# Nanobody substitutions against a putative Se/S carrier domain

The binder covers one face of a helix and the neighbouring strand residues on a putative Se/S carrier protein-like domain-containing protein from Tissierellia. This surface has a hydrophobic middle and a polar rim.

Target sequence: MIKEEFCVAVFNSTNHAIQGERILKDRNIKIKVIPTPREITASCGLSIRFDKNFLEEVLSCIQSTSLNIKGIYEIMRENGKRIVSKVY

Starting binder, a 126-residue nanobody (VHH): QVQLVESGGGSVQAGGSLRLSCAASGNTSGIRTYGWFRQAPGKEREGVAALNLLLGTTYYADSVKGRFTVSLDNAKNTVYLQMNSLKPEDTALYYCAARNYYVLKGNLDESQVDYWGQGTQVTVSA

Predicted structure:
Amino acid sequence: MIKEEFCVAVFNSTNHAIQGERILKDRNIKIKVIPTPREITASCGLSIRFDKNFLEEVLSCIQSTSLNIKGIYEIMRENGKRIVSKVY
Amino acid sequence: QVQLVESGGGSVQAGGSLRLSCAASGNTSGIRTYGWFRQAPGKEREGVAALNLLLGTTYYADSVKGRFTVSLDNAKNTVYLQMNSLKPEDTALYYCAARNYYVLKGNLDESQVDYWGQGTQVTVSA
Repeated sequence: MIKEEFCVAVFNSTNHAIQGERILKDRNIKIKVIPTPREITASCGLSIRFDKNFLEEVLSCIQSTSLNIKGIYEIMRENGKRIVSKVY
Repeated sequence: QVQLVESGGGSVQAGGSLRLSCAASGNTSGIRTYGWFRQAPGKEREGVAALNLLLGTTYYADSVKGRFTVSLDNAKNTVYLQMNSLKPEDTALYYCAARNYYVLKGNLDESQVDYWGQGTQVTVSA
């Protein structure tokens, strides 16, 4: 009610985004493909949104697989403000 | 808004041990990785160790792997570097570092360090 928190993974290309969707879904991570938020500078207009609770699993995927993510941002809405923090 | 203060440096003979401490103060809630860097005379600063605070994973430079251990005491906001089996090549100014960014895949690059300590000297004699 006061806070909304989620993560956005951004990619260097559409191919990386498509591969990323496939890898994360195979790991049963609940994701949603979205247009890249305007606050985030990215090479690709497609991004993957996921709940903050999956961040550890996503980081583990980057560590252990061919998942190629340009960056991950944490987005928080507090008191009508949207705060964007790069976490990877 | 984060201050990092190193201590525990000094002189030791080869084969000896030292434990470096780094006390973190200020608004530390945004820190996602702690690390240690070192700079030997006439050389560029290099990454030594990192601790990813979410995964709990640690990463080490090949030159120190098996000899150095990074750890965190959350209650004291203090990062440690235990240095065993020290060699003259370990002589350097050692820096504590903190990042608002998670480190993965052994990436010890300093380009995204957000906060630096002032450094503590470690001298290892033959």

Numbering is sequential along each chain rather than by an antibody scheme. Target L55, E56, L59, I62 and Q63 lie on the helix, while E74, K86, V87 and Y88 lie in strands. The binder meets them with all three of its CDR loops.

Every structure and outcome here comes from computation, with nothing measured in an assay. Each candidate is built from and compared with the baseline, the best design so far.

## 1. Y101N and Y102E

Introduced into the baseline, Y101N and Y102E produce a large predicted loss in binding. Both CDR3 tyrosines originally rest against target V87, and Y102 also touches target L59 and forms a backbone-to-backbone hydrogen bond with V87. The variant has no reliable pose. An amide and an acid are plausibly poor cover for these hydrophobic side chains.

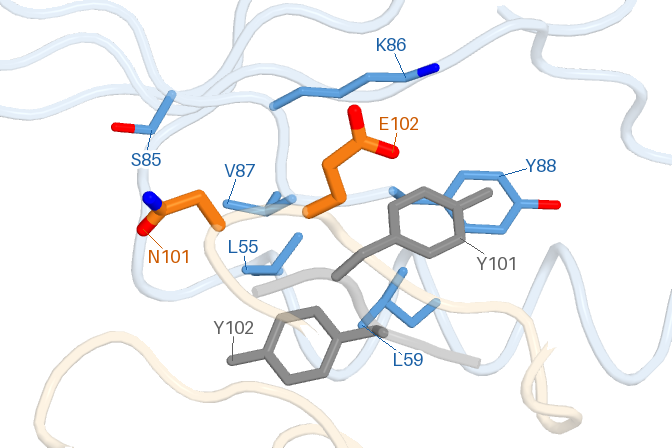
Y101N and Y102E, overlaid on the baseline pose near target L59 and V87, with old side chains gray, new ones orange and target residues blue. Throughout, dashed lines are the polar contacts of just the one model drawn; the text follows the consensus of the predictions, so the two can differ.

## 2. Y101Q and L108F

Adding Y101Q and L108F to the binder should make binding tighter. In CDR3, Q101 keeps the tyrosine's contact with target V87 and adds K86, perhaps because a flexible side chain fits the strand more easily. Position 108 makes no lasting target contact as either residue. Target Q63 gains packing from binder L104, but loses packing from Y59 and a hydrogen bond from the K105 backbone. Credit cannot be divided between the substitutions, and both enter the baseline.

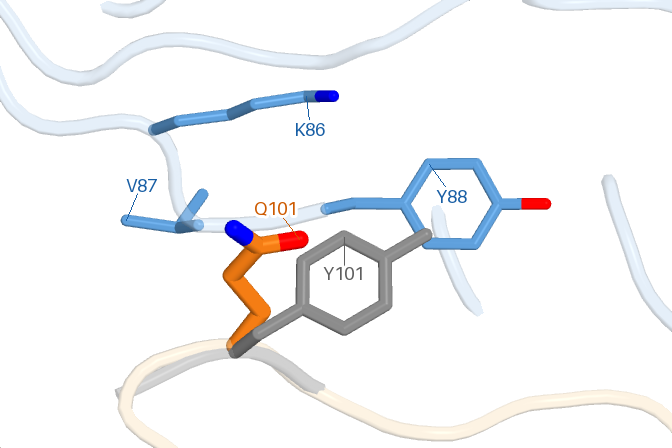
Y101Q beside target K86, V87 and Y88.

## 3. Q101S and Y102N

The interaction made by the Q101S and Y102N variant is predicted to lose much of the baseline's strength. Binder Q101 and Y102 together cover target K86, V87 and L59, whereas the variant cannot be placed with confidence. Serine and asparagine are probably too small and polar to replace that cover.

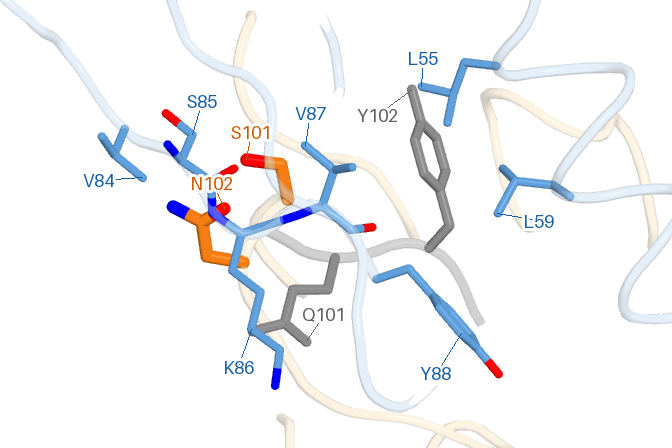
Q101S and Y102N, overlaid on the baseline pose near target L59, K86 and V87.

## 4. R32L and K105M

Introduced into the baseline, R32L and K105M sharply reduce predicted binding. R32 in CDR1 forms a salt bridge with target E74 and leans on V87, while K105 in CDR3 only grazes target Q63 in this baseline. Both positive charges disappear, and no dependable pose remains. Leucine cannot pair with E74, which may explain part of the loss.

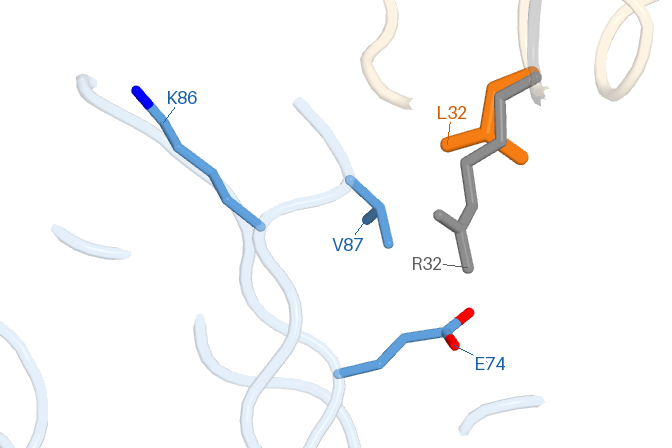
R32L, overlaid on the baseline pose near target E74, K86 and V87.

## 5. R32K and Q101I

Adding R32K and Q101I to the binder should leave binding about the same. Binder K32 still touches target V87, though the salt bridge to E74 is gone. I101 meets target K86 and V87 just as glutamine does. The salt bridge therefore seems dispensable in this combination, although a cost at one position could hide a gain at the other. Neither substitution is kept.

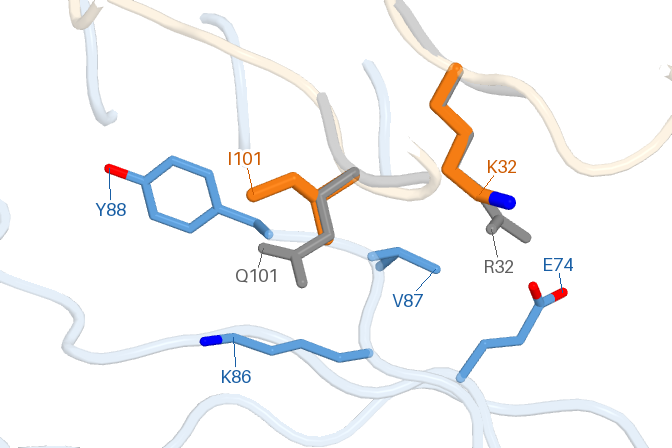
R32K and Q101I beside target E74, K86, V87 and Y88.

## 6. L54W and Y59F

The interaction made by the L54W and Y59F variant is predicted to be far weaker than the baseline's. In CDR2, L54 sits against target L55 and E56, and Y59 hydrogen-bonds to target Q63. The variant's pose is uncertain. Tryptophan may crowd the helix, and phenylalanine lacks the hydroxyl for that hydrogen bond, so either could be responsible.

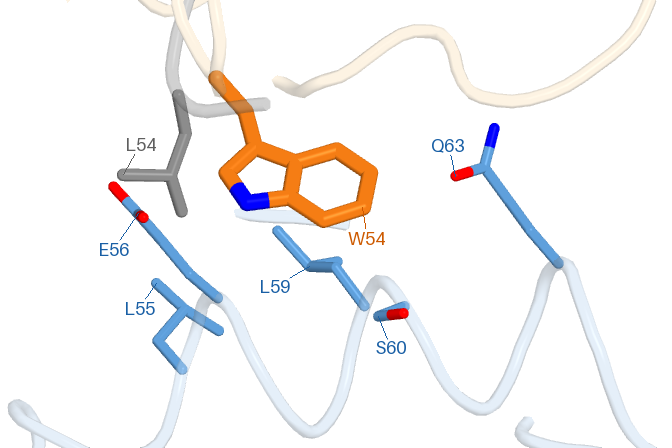
L54W beside target L55, E56 and L59.

## 7. R99A and Q101Y

Introduced into the baseline, R99A and Q101Y produce a large drop in predicted binding. Binder Y101 touches target K86 and V87, as Q101 does, and position 99 has no steady target contact before or after. The contacts do not explain the result. R99 might support the shape of CDR3, or tyrosine might fit less well at 101.

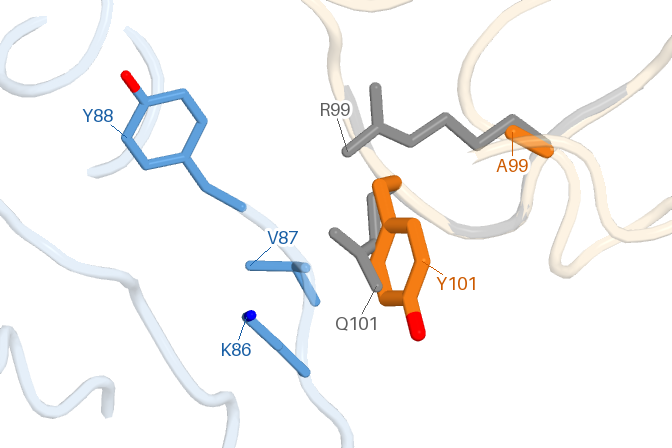
R99A and Q101Y, with target K86, V87 and Y88.

## 8. R32E and K105S

Adding R32E and K105S to the binder should make binding much weaker. Binder R32 pairs with target E74 and touches V87, while K105 merely brushes target Q63. No trustworthy pose emerges for the variant. Placing one carboxylate near another probably brings repulsion, though shortening K105 may contribute too.

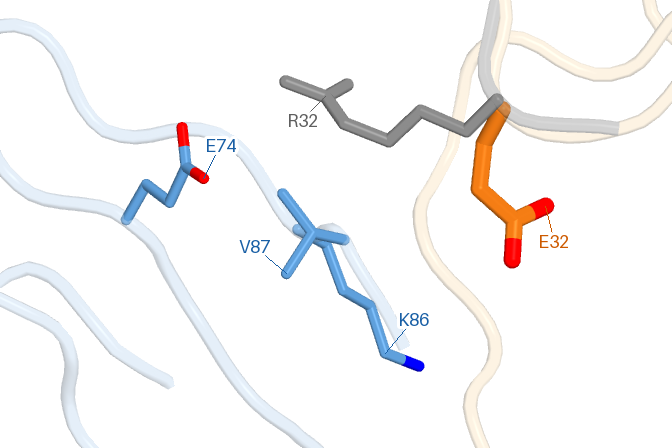
R32E, overlaid on the baseline pose near target E74, K86 and V87.

## 9. R32V and L104H

The interaction made by the R32V and L104H variant is expected to fall far below the baseline in strength. Besides removing binder R32 from target E74 and V87, it replaces the CDR3 leucine that nestles against target I62, Q63 and Y88. The variant has no convincing pose. Valine is short and uncharged, and polar histidine may suit the leucine's largely hydrophobic site poorly.

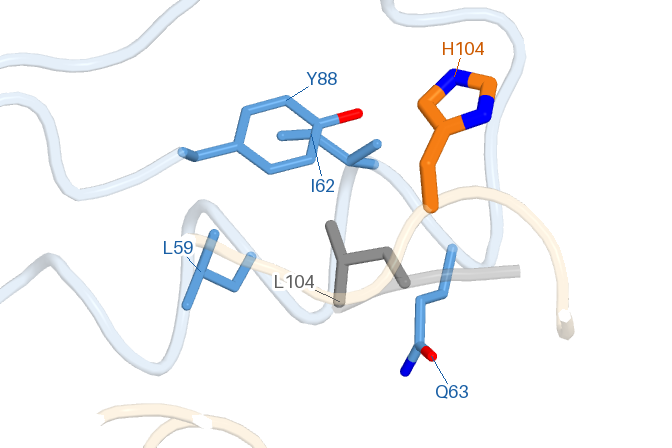
L104H, overlaid on the baseline pose near target L59, I62, Q63 and Y88.

## 10. Q101I and Q112N

Introduced into the baseline, Q101I and Q112N produce a predicted gain in binding. Binder I101 retains the contacts with target K86 and V87, and Y59 regains its packing against target Q63. Position 112 in CDR3 has no steady target contact either way. Isoleucine plausibly suits the valine and the lysine's hydrocarbon stem, but it gives no net gain alongside R32K in candidate 5, so its own contribution is uncertain. Both substitutions are carried forward.

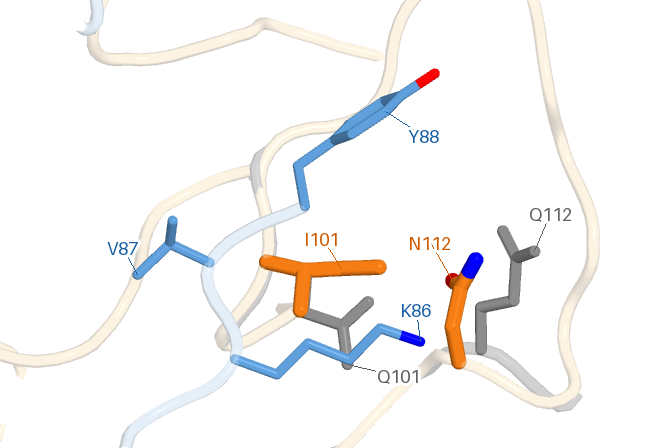
Q101I and Q112N, with target K86, V87 and Y88.

## 11. Y59K and I101Y

Adding Y59K and I101Y to the binder should weaken binding greatly. In the baseline, binder Y59 both packs against and hydrogen-bonds to target Q63, and I101 lies on target K86 and V87. The variant cannot be positioned reliably. Lysine gives up the ring that rests on Q63. Tyrosine at 101 is compatible with the starting pose, which casts some suspicion on Y59K.

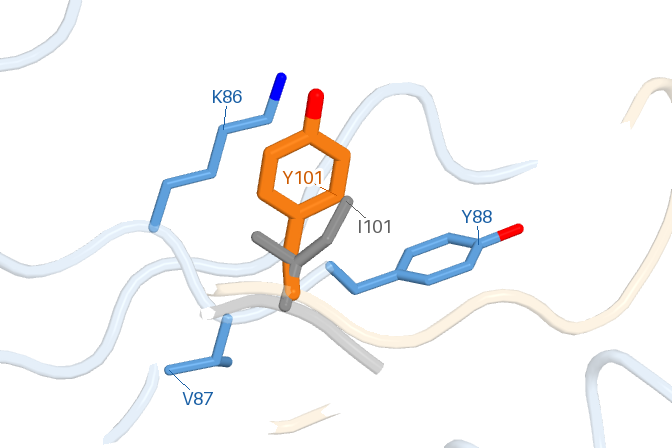
I101Y beside target K86, V87 and Y88.

## 12. I101R and Y102N

The interaction made by the I101R and Y102N variant is modelled as much weaker than the baseline's. Binder I101 and Y102 cover target K86, V87 and L59, and no credible pose survives their replacement. Arginine brings positive charge close to K86, while asparagine probably leaves the hydrophobic patch poorly covered.

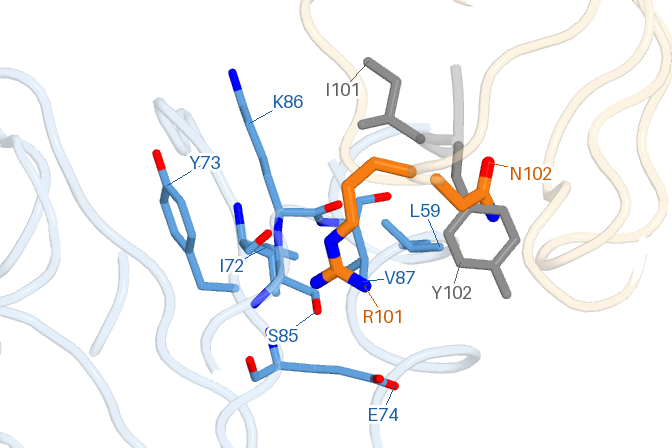
I101R and Y102N, overlaid on the baseline pose near target L59, E74, K86 and V87.

## 13. L54V and Y102F

Introduced into the baseline, L54V and Y102F produce a steep predicted loss in binding. Binder L54 contacts target L55 and E56, and Y102 spans target L59 and V87. Both substitutions are conservative, yet the pose becomes unreliable. Valine may be too short to reach the helix. The tyrosine's hydrogen bond to V87 uses its backbone, so the contacts show no clear cost for losing the hydroxyl.

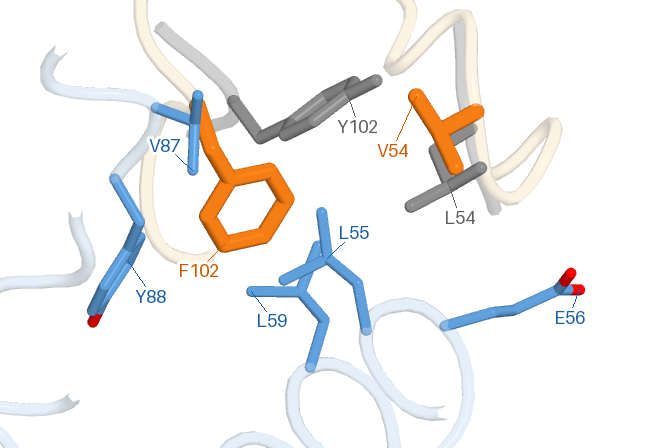
L54V and Y102F, overlaid on the baseline pose near target L55, E56, L59 and V87.

## 14. Y59K and Y102D

Adding Y59K and Y102D to the binder should make binding far weaker. One tyrosine engages target Q63 and the other target L59 and V87, and without them the variant has no well-defined pose. Both rings are lost, and burying aspartate against leucine and valine is likely to be costly.

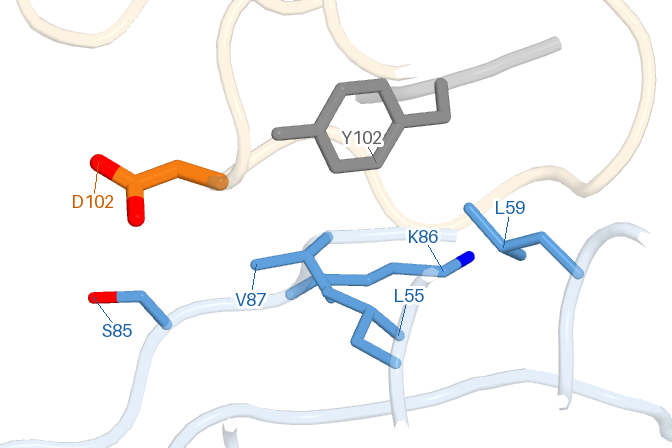
Y102D, overlaid on the baseline pose near target L55, L59 and V87.

## 15. Y102F and K105R

The interaction made by the Y102F and K105R variant is predicted to lose considerable strength against the baseline. Binder Y102 lies across target L59 and V87, and K105 now packs against target I62 and Q63 and hydrogen-bonds to the I62 backbone. The variant yields no dependable pose. Arginine's broader tip may fit badly here. Y102F also features in candidate 13, hinting that the hydroxyl matters, but it is never tested alone.

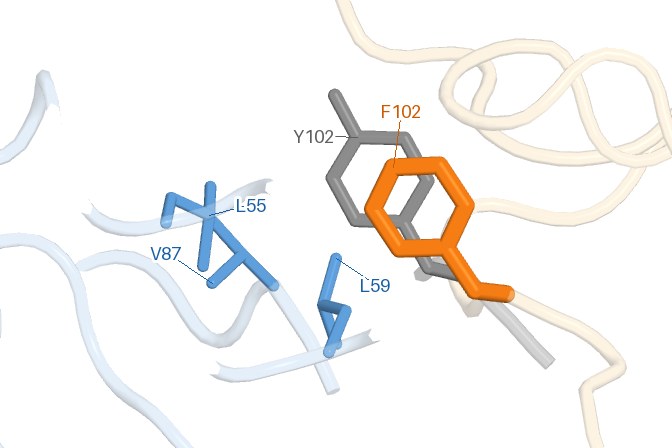
Y102F beside target L55, L59 and V87.

## 16. T57L and N100K

Introduced into the baseline, T57L and N100K improve predicted binding. In CDR2, T57 hardly reaches target Q63, whereas the longer leucine packs against it. Position 100 in CDR3 only skims target K86 and V87 as either residue. Elsewhere, binder I101 gains target Y88, and K105 adds hydrogen bonds from its own backbone to target Q63 and to the backbone of target T65. Binder L104 loses its packing on Q63, and K105 its packing on I62. The leucine's reach is a plausible cause, though it is not isolated. Both substitutions are kept.

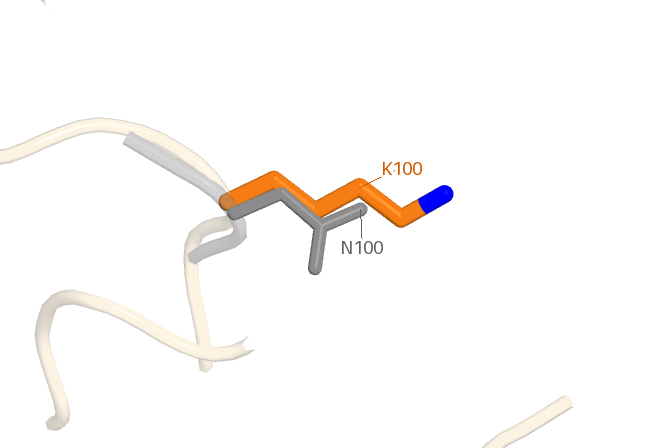
N100K, with no target residue near enough to be drawn.

## The final design

Candidate 16 is the best overall, with a confidently modelled interface and far stronger predicted binding than the start. It carries T57L, N100K, Y101I, L108F and Q112N.

Final sequence: QVQLVESGGGSVQAGGSLRLSCAASGNTSGIRTYGWFRQAPGKEREGVAALNLLLGLTYYADSVKGRFTVSLDNAKNTVYLQMNSLKPEDTALYYCAARKIYVLKGNFDESNVDYWGQGTQVTVSA

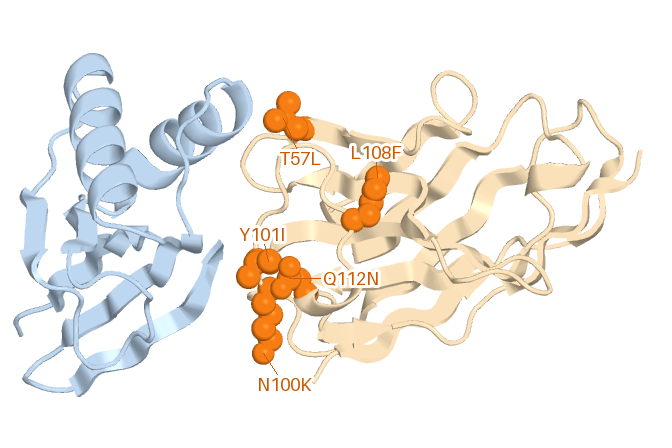
The whole final complex, with the target pale blue, the binder pale orange and side chains that differ from the start as orange spheres.

## What this target wants from a binder

The predictions favor hydrophobic cover over target L59, I62, V87 and Y88, supplied by binder I101, Y102 and L104, with the Y102 backbone bonded to V87. Position 101 also accommodates glutamine. Position 102 appears stricter, since every candidate that replaces its tyrosine fares much worse, even with phenylalanine.

Along the helix, the predictions favor leucines at binder 54 and 55 against target E56. Target Q63 is met by binder L57, the ring and hydroxyl of Y59, and K105, which also bonds to the backbone of target I62 and T65. Near target E74, a long, positive side chain at binder 32 is preferred: arginine makes the salt bridge, and lysine appears tolerable.

The predictions argue against acidic or aliphatic residues at binder 32, small polar or acidic residues at 102, histidine at 104, resizing L54, and replacing Y59 or K105. Because every substitution is tested in a pair, these preferences remain inferences about the individual positions.